# Nanobody substitutions against a SnoaL-like domain-containing protein

The target is a SnoaL-like domain-containing protein from Myxococcia.

Target sequence: MTPHATLERFFPAMFASDRETLGTLLAKDVIWHVPPFSAERFPDLESREDVVDFLCGAGDAYYEPGSFSLEVEVQAVEEDRAVVLGLMRATTAKGSPYSNRYAFGFRFRDGAICEVWELLDSVHFESQMGSP

Starting nanobody, numbered sequentially along its chain: EVQLVESGGGLVQPGGSLRLSCVGSGRNVFLYTMGWYRQAPGQEPEFLARINFADFTDYADSVKGRFTISRDLAKSTVYLQMDYLKPEDTAVYYCNAYMKSRGEEAWGQGTQVTVSS

The predicted pose of the binder on its target:
Amino acid sequence: MTPHATLERFFPAMFASDRETLGTLLAKDVIWHVPPFSAERFPDLESREDVVDFLCGAGDAYYEPGSFSLEVEVQAVEEDRAVVLGLMRATTAKGSPYSNRYAFGFRFRDGAICEVWELLDSVHFESQMGSP
Amino acid sequence: EVQLVESGGGLVQPGGSLRLSCVGSGRNVFLYTMGWYRQAPGQEPEFLARINFADFTDYADSVKGRFTISRDLAKSTVYLQMDYLKPEDTAVYYCNAYMKSRGEEAWGQGTQVTVSS
């Protein structure tokens, strides 16, 4: 499977919490680099099981299930790497609208994702998640 | 599989304070929603507080304002700070860990809290 084909399946699977499909797209030893502001709260994710658990759990922790969308603004794929920039929209778990610009970097091995860098505007994230 | 060990229970006078600790072990404990429940003899278990991996907290009305849940990721530990304790807070307190996406749940063995003069 090409890196491009893997990406076409990845975001829909992530938003659907499709554990089985995500498991087919990620390398066993995948590393997910969390946004820098999040690293103070929890570590980078260092296995396929950890990444899938996190991606499926994020919808429950932060957002209303089924509310996600990503409008891809720029995508570049070259050999074993890719960058995707887009506008993420969702409804927070408290019922408020959320939007933020995200950047994802990817490395691939044999068409599977083996490393991800996630970036977002952390000030904008915190302003929208608010206090309880 | 996640394993949980509570500590910090004991005897305290009315109006006093205690801090309970729950140490989690196992892979990815930080991804679990951690919570505290209590059960007095002859009563149903009562939910008290929970904290998810995004640090969103939820409290039962009966303890809101008196109890505070928190966690320390580096120590894989969840705390329940209990202030202004009353005799009706006397119970065995249990730590709980839950991951909805895997359908996994774990319980500690409990720690006794007794509020008495």

All structures and binding outcomes here are predictions from computer models, not measurements.

## Design 1: F to L at position 56, K to L at position 100, S to R at position 101

Together, these substitutions are predicted to weaken binding, so the starting nanobody remains the running best. In that binder, F56 in CDR2 rests against target A61 and Y62. In CDR3, K100 grazes target D60, while S101 hydrogen-bonds to target R19 and touches C56. The variant has no reliable placement on the target. An arginine beside target R19 could cause repulsion, but its effect cannot be separated from those of the leucines.

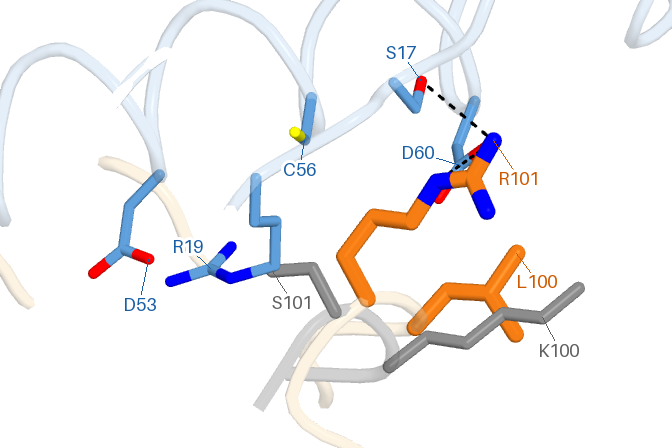
S to R at position 101 and K to L at position 100 near target R19, C56 and D60, with old side chains gray, new ones orange and target residues blue. Throughout, dashed lines are the polar contacts of just the one model drawn; a bond that most other predictions lack is treated as absent in the text.

## Design 2: R to W at position 27, F to L at position 30, S to L at position 101

Under these substitutions, the modelled interface becomes much weaker, and none is kept. In the binder's CDR1, R27 forms a salt bridge with target D50, and F30 lies against target F42, P43 and L45. Tryptophan cannot supply that charge, and leucine at 101 cannot hydrogen-bond to target R19. Either loss may matter, but the variant's position is too uncertain to trace new contacts.

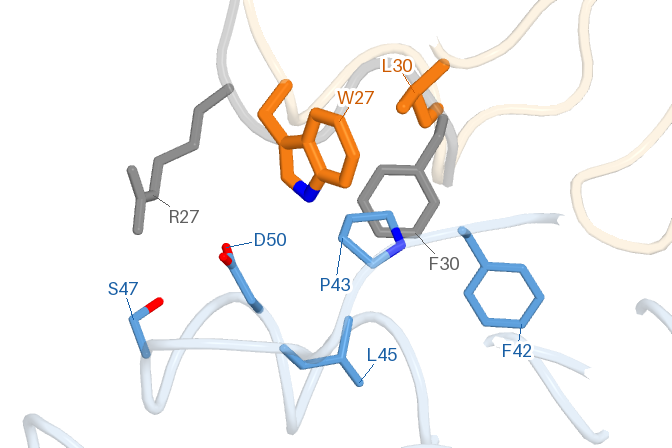
F to L at position 30 and R to W at position 27, overlaid on the earlier pose near target F42, P43 and D50.

## Design 3: F to H at position 30, L to V at position 31

With this CDR1 pair, predicted binding improves greatly, and the design becomes the running best. Binder H30 has no consistent target contact in this model, where F30 touched F42, P43 and L45. Binder V31 keeps leucine's contact with target D53 but not with F54.

The gains appear elsewhere. Binder R27 adds a hydrogen bond to target S47, and binder F53 gains a backbone hydrogen bond to target R41 and contact with F42, which the framework residue L73 no longer touches. Smaller CDR1 side chains may let the neighboring loops settle better, though neither substitution can be credited alone.

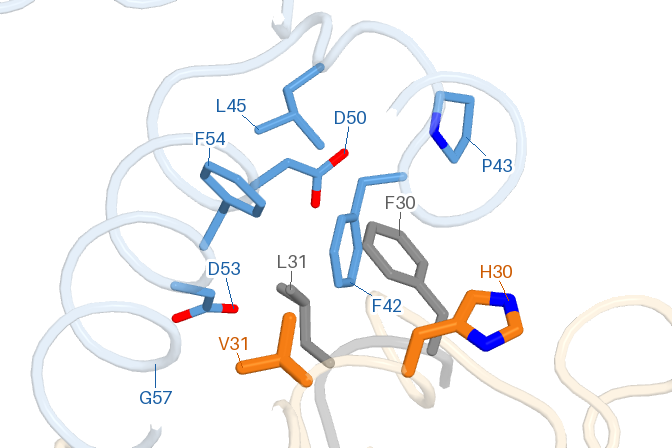
F to H at position 30 and L to V at position 31, with target F42, P43, D53 and F54.

## Design 4: F to M at position 53

In silico, this variant's affinity improves over the running best, and M53 is carried forward. Like the phenylalanine, this CDR2 methionine makes a backbone hydrogen bond to target R41 and nestles among target F42, F54, G57, A58 and A61. The contacts are unchanged and so do not explain the gain. A flexible chain may simply fit this nonpolar pocket better than a rigid ring.

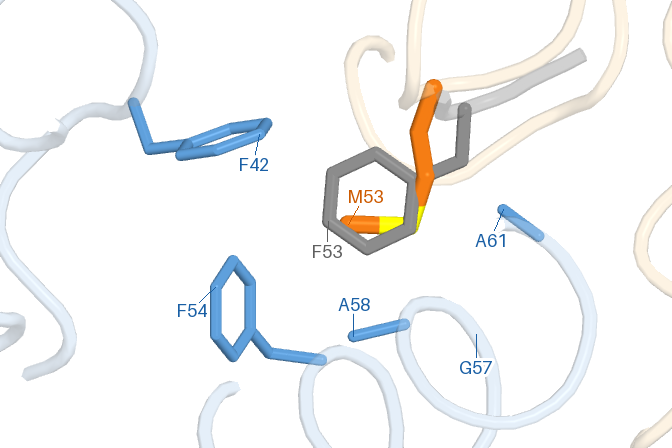
F to M at position 53 among target F42, F54, G57, A58 and A61.

## Design 5: H to Q at position 30, N to R at position 52, S to D at position 101

Relative to the running best, these substitutions make a much poorer predicted binder and are dropped. In the running best, binder H30 now touches target F42 and P43, and binder N52 hydrogen-bonds to the backbone of target A61. Arginine may be too long for that close contact. Aspartate at 101 could in principle pair with target R19, but the variant finds no dependable binding mode, and the cause stays unresolved.

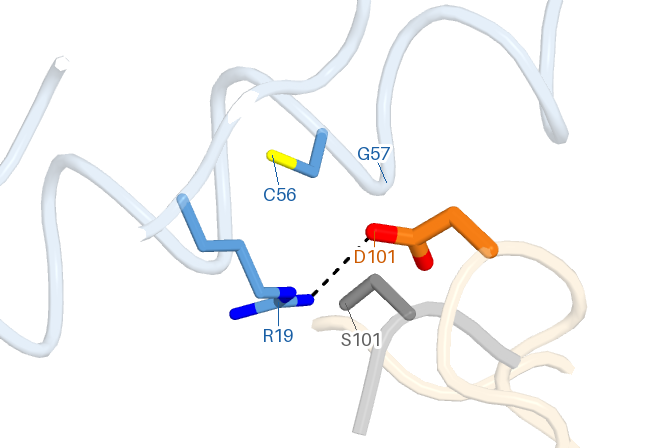
S to D at position 101 beside target R19, C56 and G57.

## Design 6: M to E at position 53

This substitution is predicted to weaken binding sharply, so M53 stays. The methionine sits among the target's phenylalanines and alanines, whereas the glutamate variant cannot be placed with confidence. Because the side chains are similar in length, the likely problem is burying a negative charge in a nonpolar pocket.

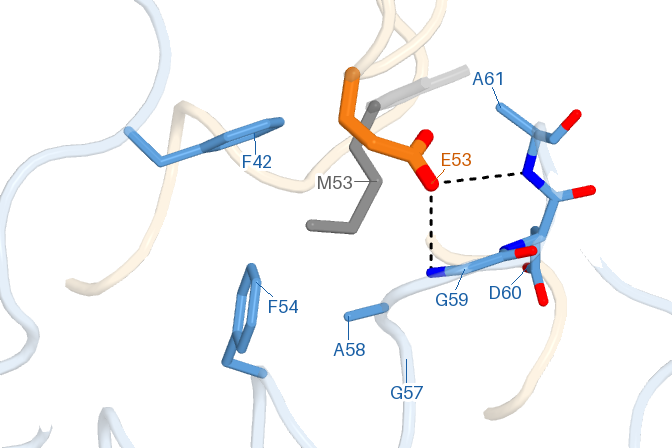
M to E at position 53, with target F42, F54, A58 and A61.

## Design 7: A to E at position 54, K to R at position 100

Under this pair, the computed interface becomes far weaker, and the running best stands. Binder A54 fits against target A61 and Y62, while E54 instead touches target A58 and hydrogen-bonds to the G59 backbone. Binder K100 only brushes target D60 and P65, whereas R100 forms a salt bridge with D60 and hydrogen bonds to target S17 and the C56 backbone.

Meanwhile CDR2 rearranges. Binder D55 and F56 gain contact with target R41 and Y62 respectively, but binder N52 loses its hydrogen bond to target A61, M53 leaves A61, and F56 leaves target A93. Disturbing this loop plausibly costs more than the new polar contacts return.

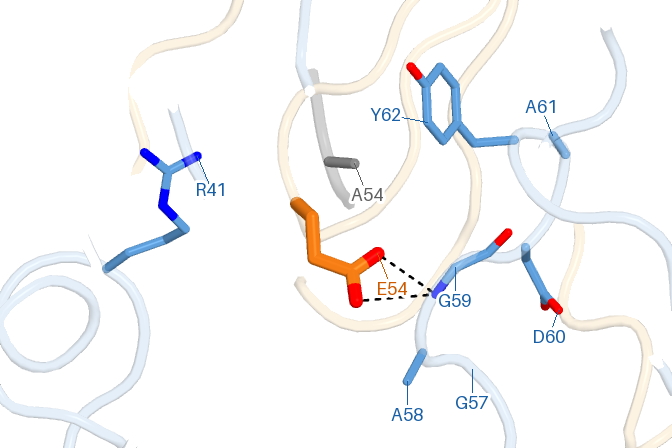
A to E at position 54, with target A58, G59, A61 and Y62.

## Design 8: H to F at position 30, N to D at position 52

With these substitutions, predicted binding deteriorates greatly, and both are discarded. The restored binder F30 touches target F42 and F54 instead of F42 and P43, and binder L73 regains F42. Binder D52 makes no lasting contact, probably because aspartate lacks the amide donor with which asparagine can bond to the target's A61 backbone. Binder M53 also loses target F42 and A61, and binder N28 loses target D50. Either substitution could be responsible.

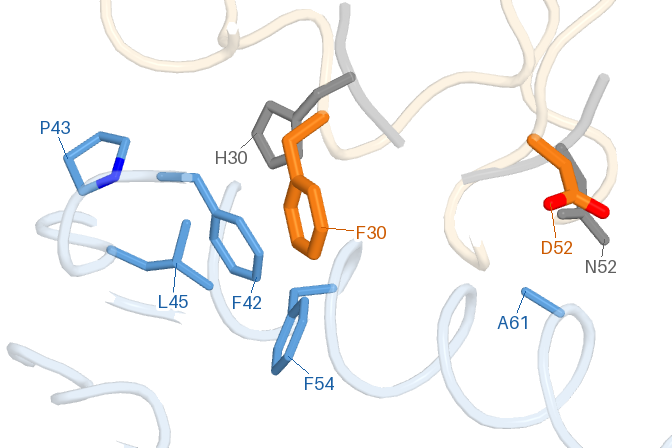
H to F at position 30 and N to D at position 52, with target F42, F54 and A61.

## Design 9: H to M at position 30

In silico, this variant's affinity is about on par with the running best, which keeps H30. Methionine only skims target F42, where histidine meets both F42 and P43. Binder V31 and S101 gain packing against target F42 and R19 respectively. However, binder R27 loses its salt bridge to target D50, N28 leaves D50, and M53 leaves target A61. These shifts may offset one another, and a ring at position 30 appears dispensable.

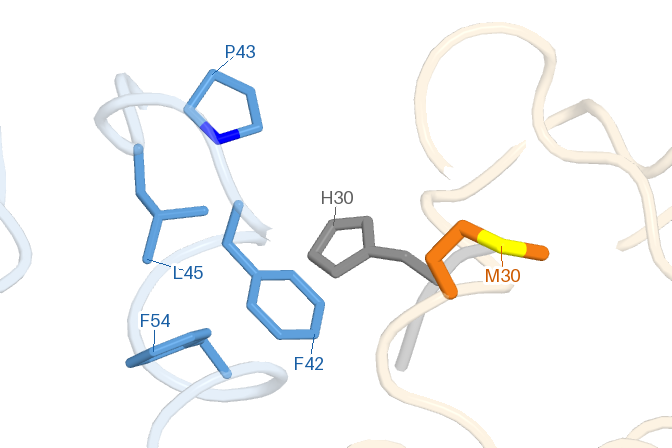
H to M at position 30 near target F42 and P43.

## Design 10: N to A at position 28, S to E at position 101, R to K at position 102

Relative to the running best, this combination gives a far poorer predicted binder and is not kept. Binder N28 lies against target D50. In CDR3, S101 bonds to target R19, and R102 forms a salt bridge with target D53 despite lying near the like-charged R19. No trustworthy complex emerges for the variant. Lysine preserves the charge but not arginine's hydrogen-bonding geometry, and glutamate may crowd serine's place, though no single cause is isolated.

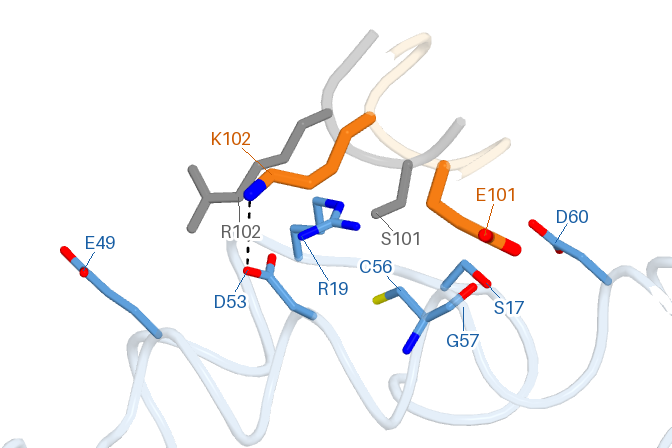
S to E at position 101 and R to K at position 102 near target R19, D53 and C56.

## Design 11: M to L at position 53

This substitution leaves predicted binding essentially unchanged, and M53 is retained. Leucine keeps the backbone hydrogen bond to target R41 and contacts with target F42, F54, G57 and A58. It misses A61, while binder F56 gains target Y62. The pocket seems to accept either medium-sized aliphatic side chain.

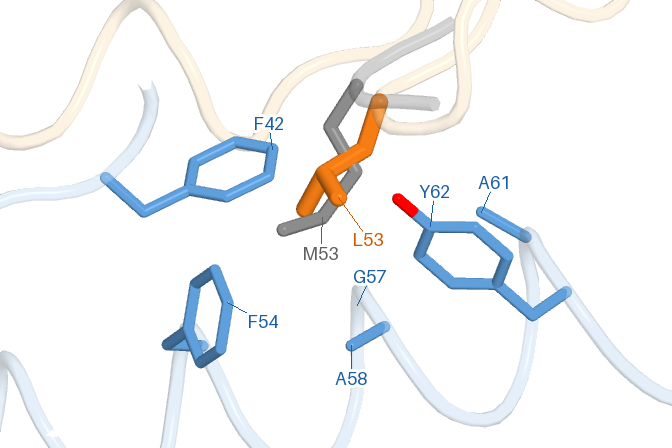
M to L at position 53 among target F42, F54, A58 and A61.

## Design 12: N to S at position 28, D to E at position 55, D to E at position 58

Under these substitutions, the predicted interface becomes stronger, and all three enter the running best. Binder S28 trades asparagine's contact with target D50 for a hydrogen bond to target D53. In CDR2, E55 keeps the salt bridge that aspartate makes with target R41, and position 58 has no persistent contact before or after. Binder L73 regains target F42, while R102 loses packing against D53 but keeps its salt bridge. The new hydrogen bond is a plausible contributor, although S28 is not tested alone.

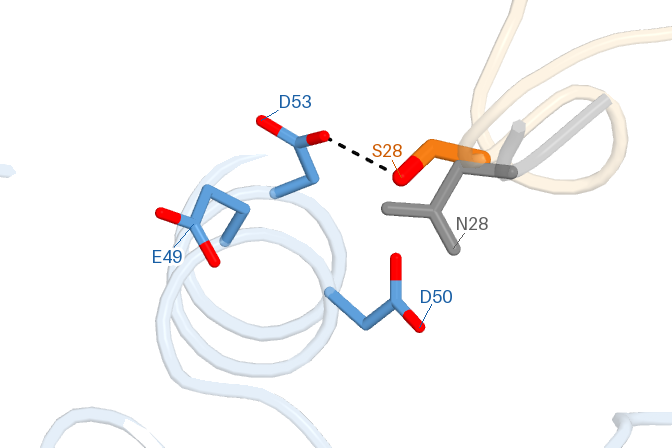
N to S at position 28 beside target E49, D50 and D53.

## Design 13: R to H at position 27

With this substitution, predicted binding holds roughly steady, so R27 stays. The binder's arginine hydrogen-bonds to target S47, touches E49 and forms a salt bridge with D50. Histidine loses the S47 bond but rests against E49 and D50 and hydrogen-bonds to D50. A hydrogen bond can apparently stand in for the salt bridge at this acidic patch.

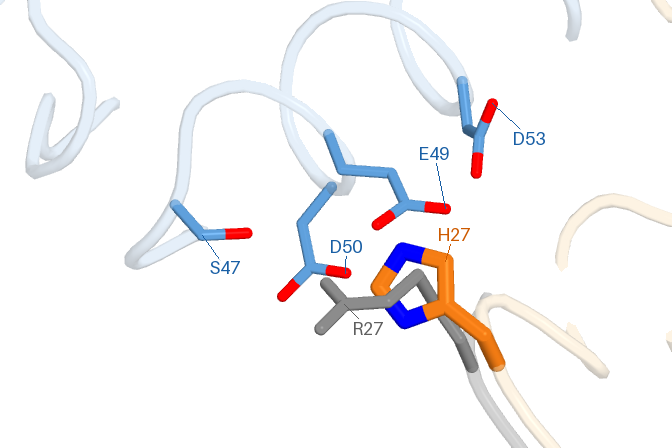
R to H at position 27 near target S47, E49 and D50.

## Design 14: A to S at position 54

In silico, this variant's affinity declines steeply, and the running best keeps A54. The alanine's methyl group sits against target A61 and Y62, while the serine variant has no well-defined placement. Serine adds only a hydroxyl, which suggests that this spot tolerates little extra polarity or bulk. The earlier glutamate variant fits that reading.

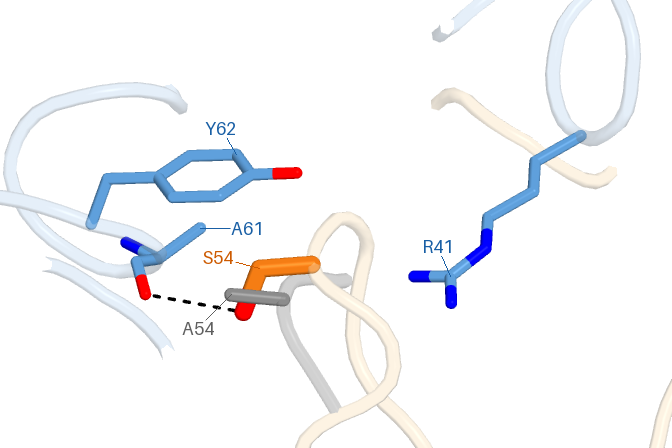
A to S at position 54 beside target R41, A61 and Y62.

## Design 15: R to S at position 27, S to K at position 28, M to W at position 53

Relative to the running best, these substitutions make a much poorer predicted binder and are set aside. They replace the binder side chains that bond to target S47, D50 and D53, along with the methionine in the pocket by target F42 and F54. The variant's docking is uncertain. Tryptophan may overfill the pocket, but the CDR1 substitutions could also account for the loss.

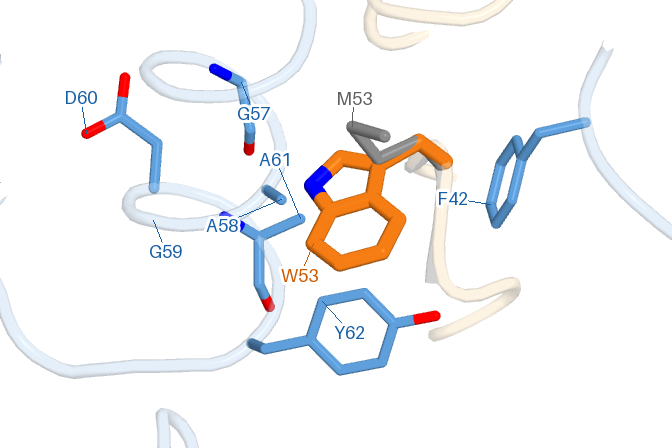
M to W at position 53, overlaid on the earlier pose near target F42, A58 and A61.

## The best design overall

Design 12 is the best overall, with a confidently modelled interface and far better predicted binding than the start. It differs from the starting nanobody at S28, H30, V31, M53, E55 and E58.

Final sequence: EVQLVESGGGLVQPGGSLRLSCVGSGRSVHVYTMGWYRQAPGQEPEFLARINMAEFTEYADSVKGRFTISRDLAKSTVYLQMDYLKPEDTAVYYCNAYMKSRGEEAWGQGTQVTVSS

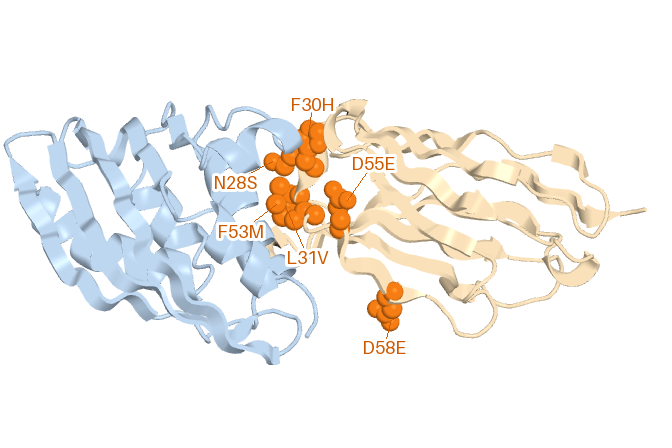
The final complex, with the target pale blue, the binder pale orange and side chains that differ from the start as orange spheres.

## What this target wants from a binder

The predictions favor a CDR2 that fits closely against the target's nonpolar surface. Binder position 53 suits methionine or leucine in the pocket by target F42, F54 and A58, and position 54 suits alanine against target A61 and Y62. Glutamate at 53 and serine at 54 are the clearest things to avoid, since each is very costly alone. On less direct evidence, the models favor keeping binder N52 for the target's A61 backbone and an acidic residue at 55 for target R41.

In CDR1, they favor hydrogen-bond donors facing the target's acidic helix: arginine or histidine at 27 for D50, and probably serine at 28 for D53. Histidine or methionine at 30, with valine at 31, is preferred to the bulkier starting pair.

In CDR3, the best design keeps S101 bonded to target R19 and R102 paired with target D53. Every variant replacing S101 is predicted to bind worse, though always alongside other substitutions. Extra polar contacts, such as those of binder R100, do not rescue a design whose CDR2 fit is disturbed.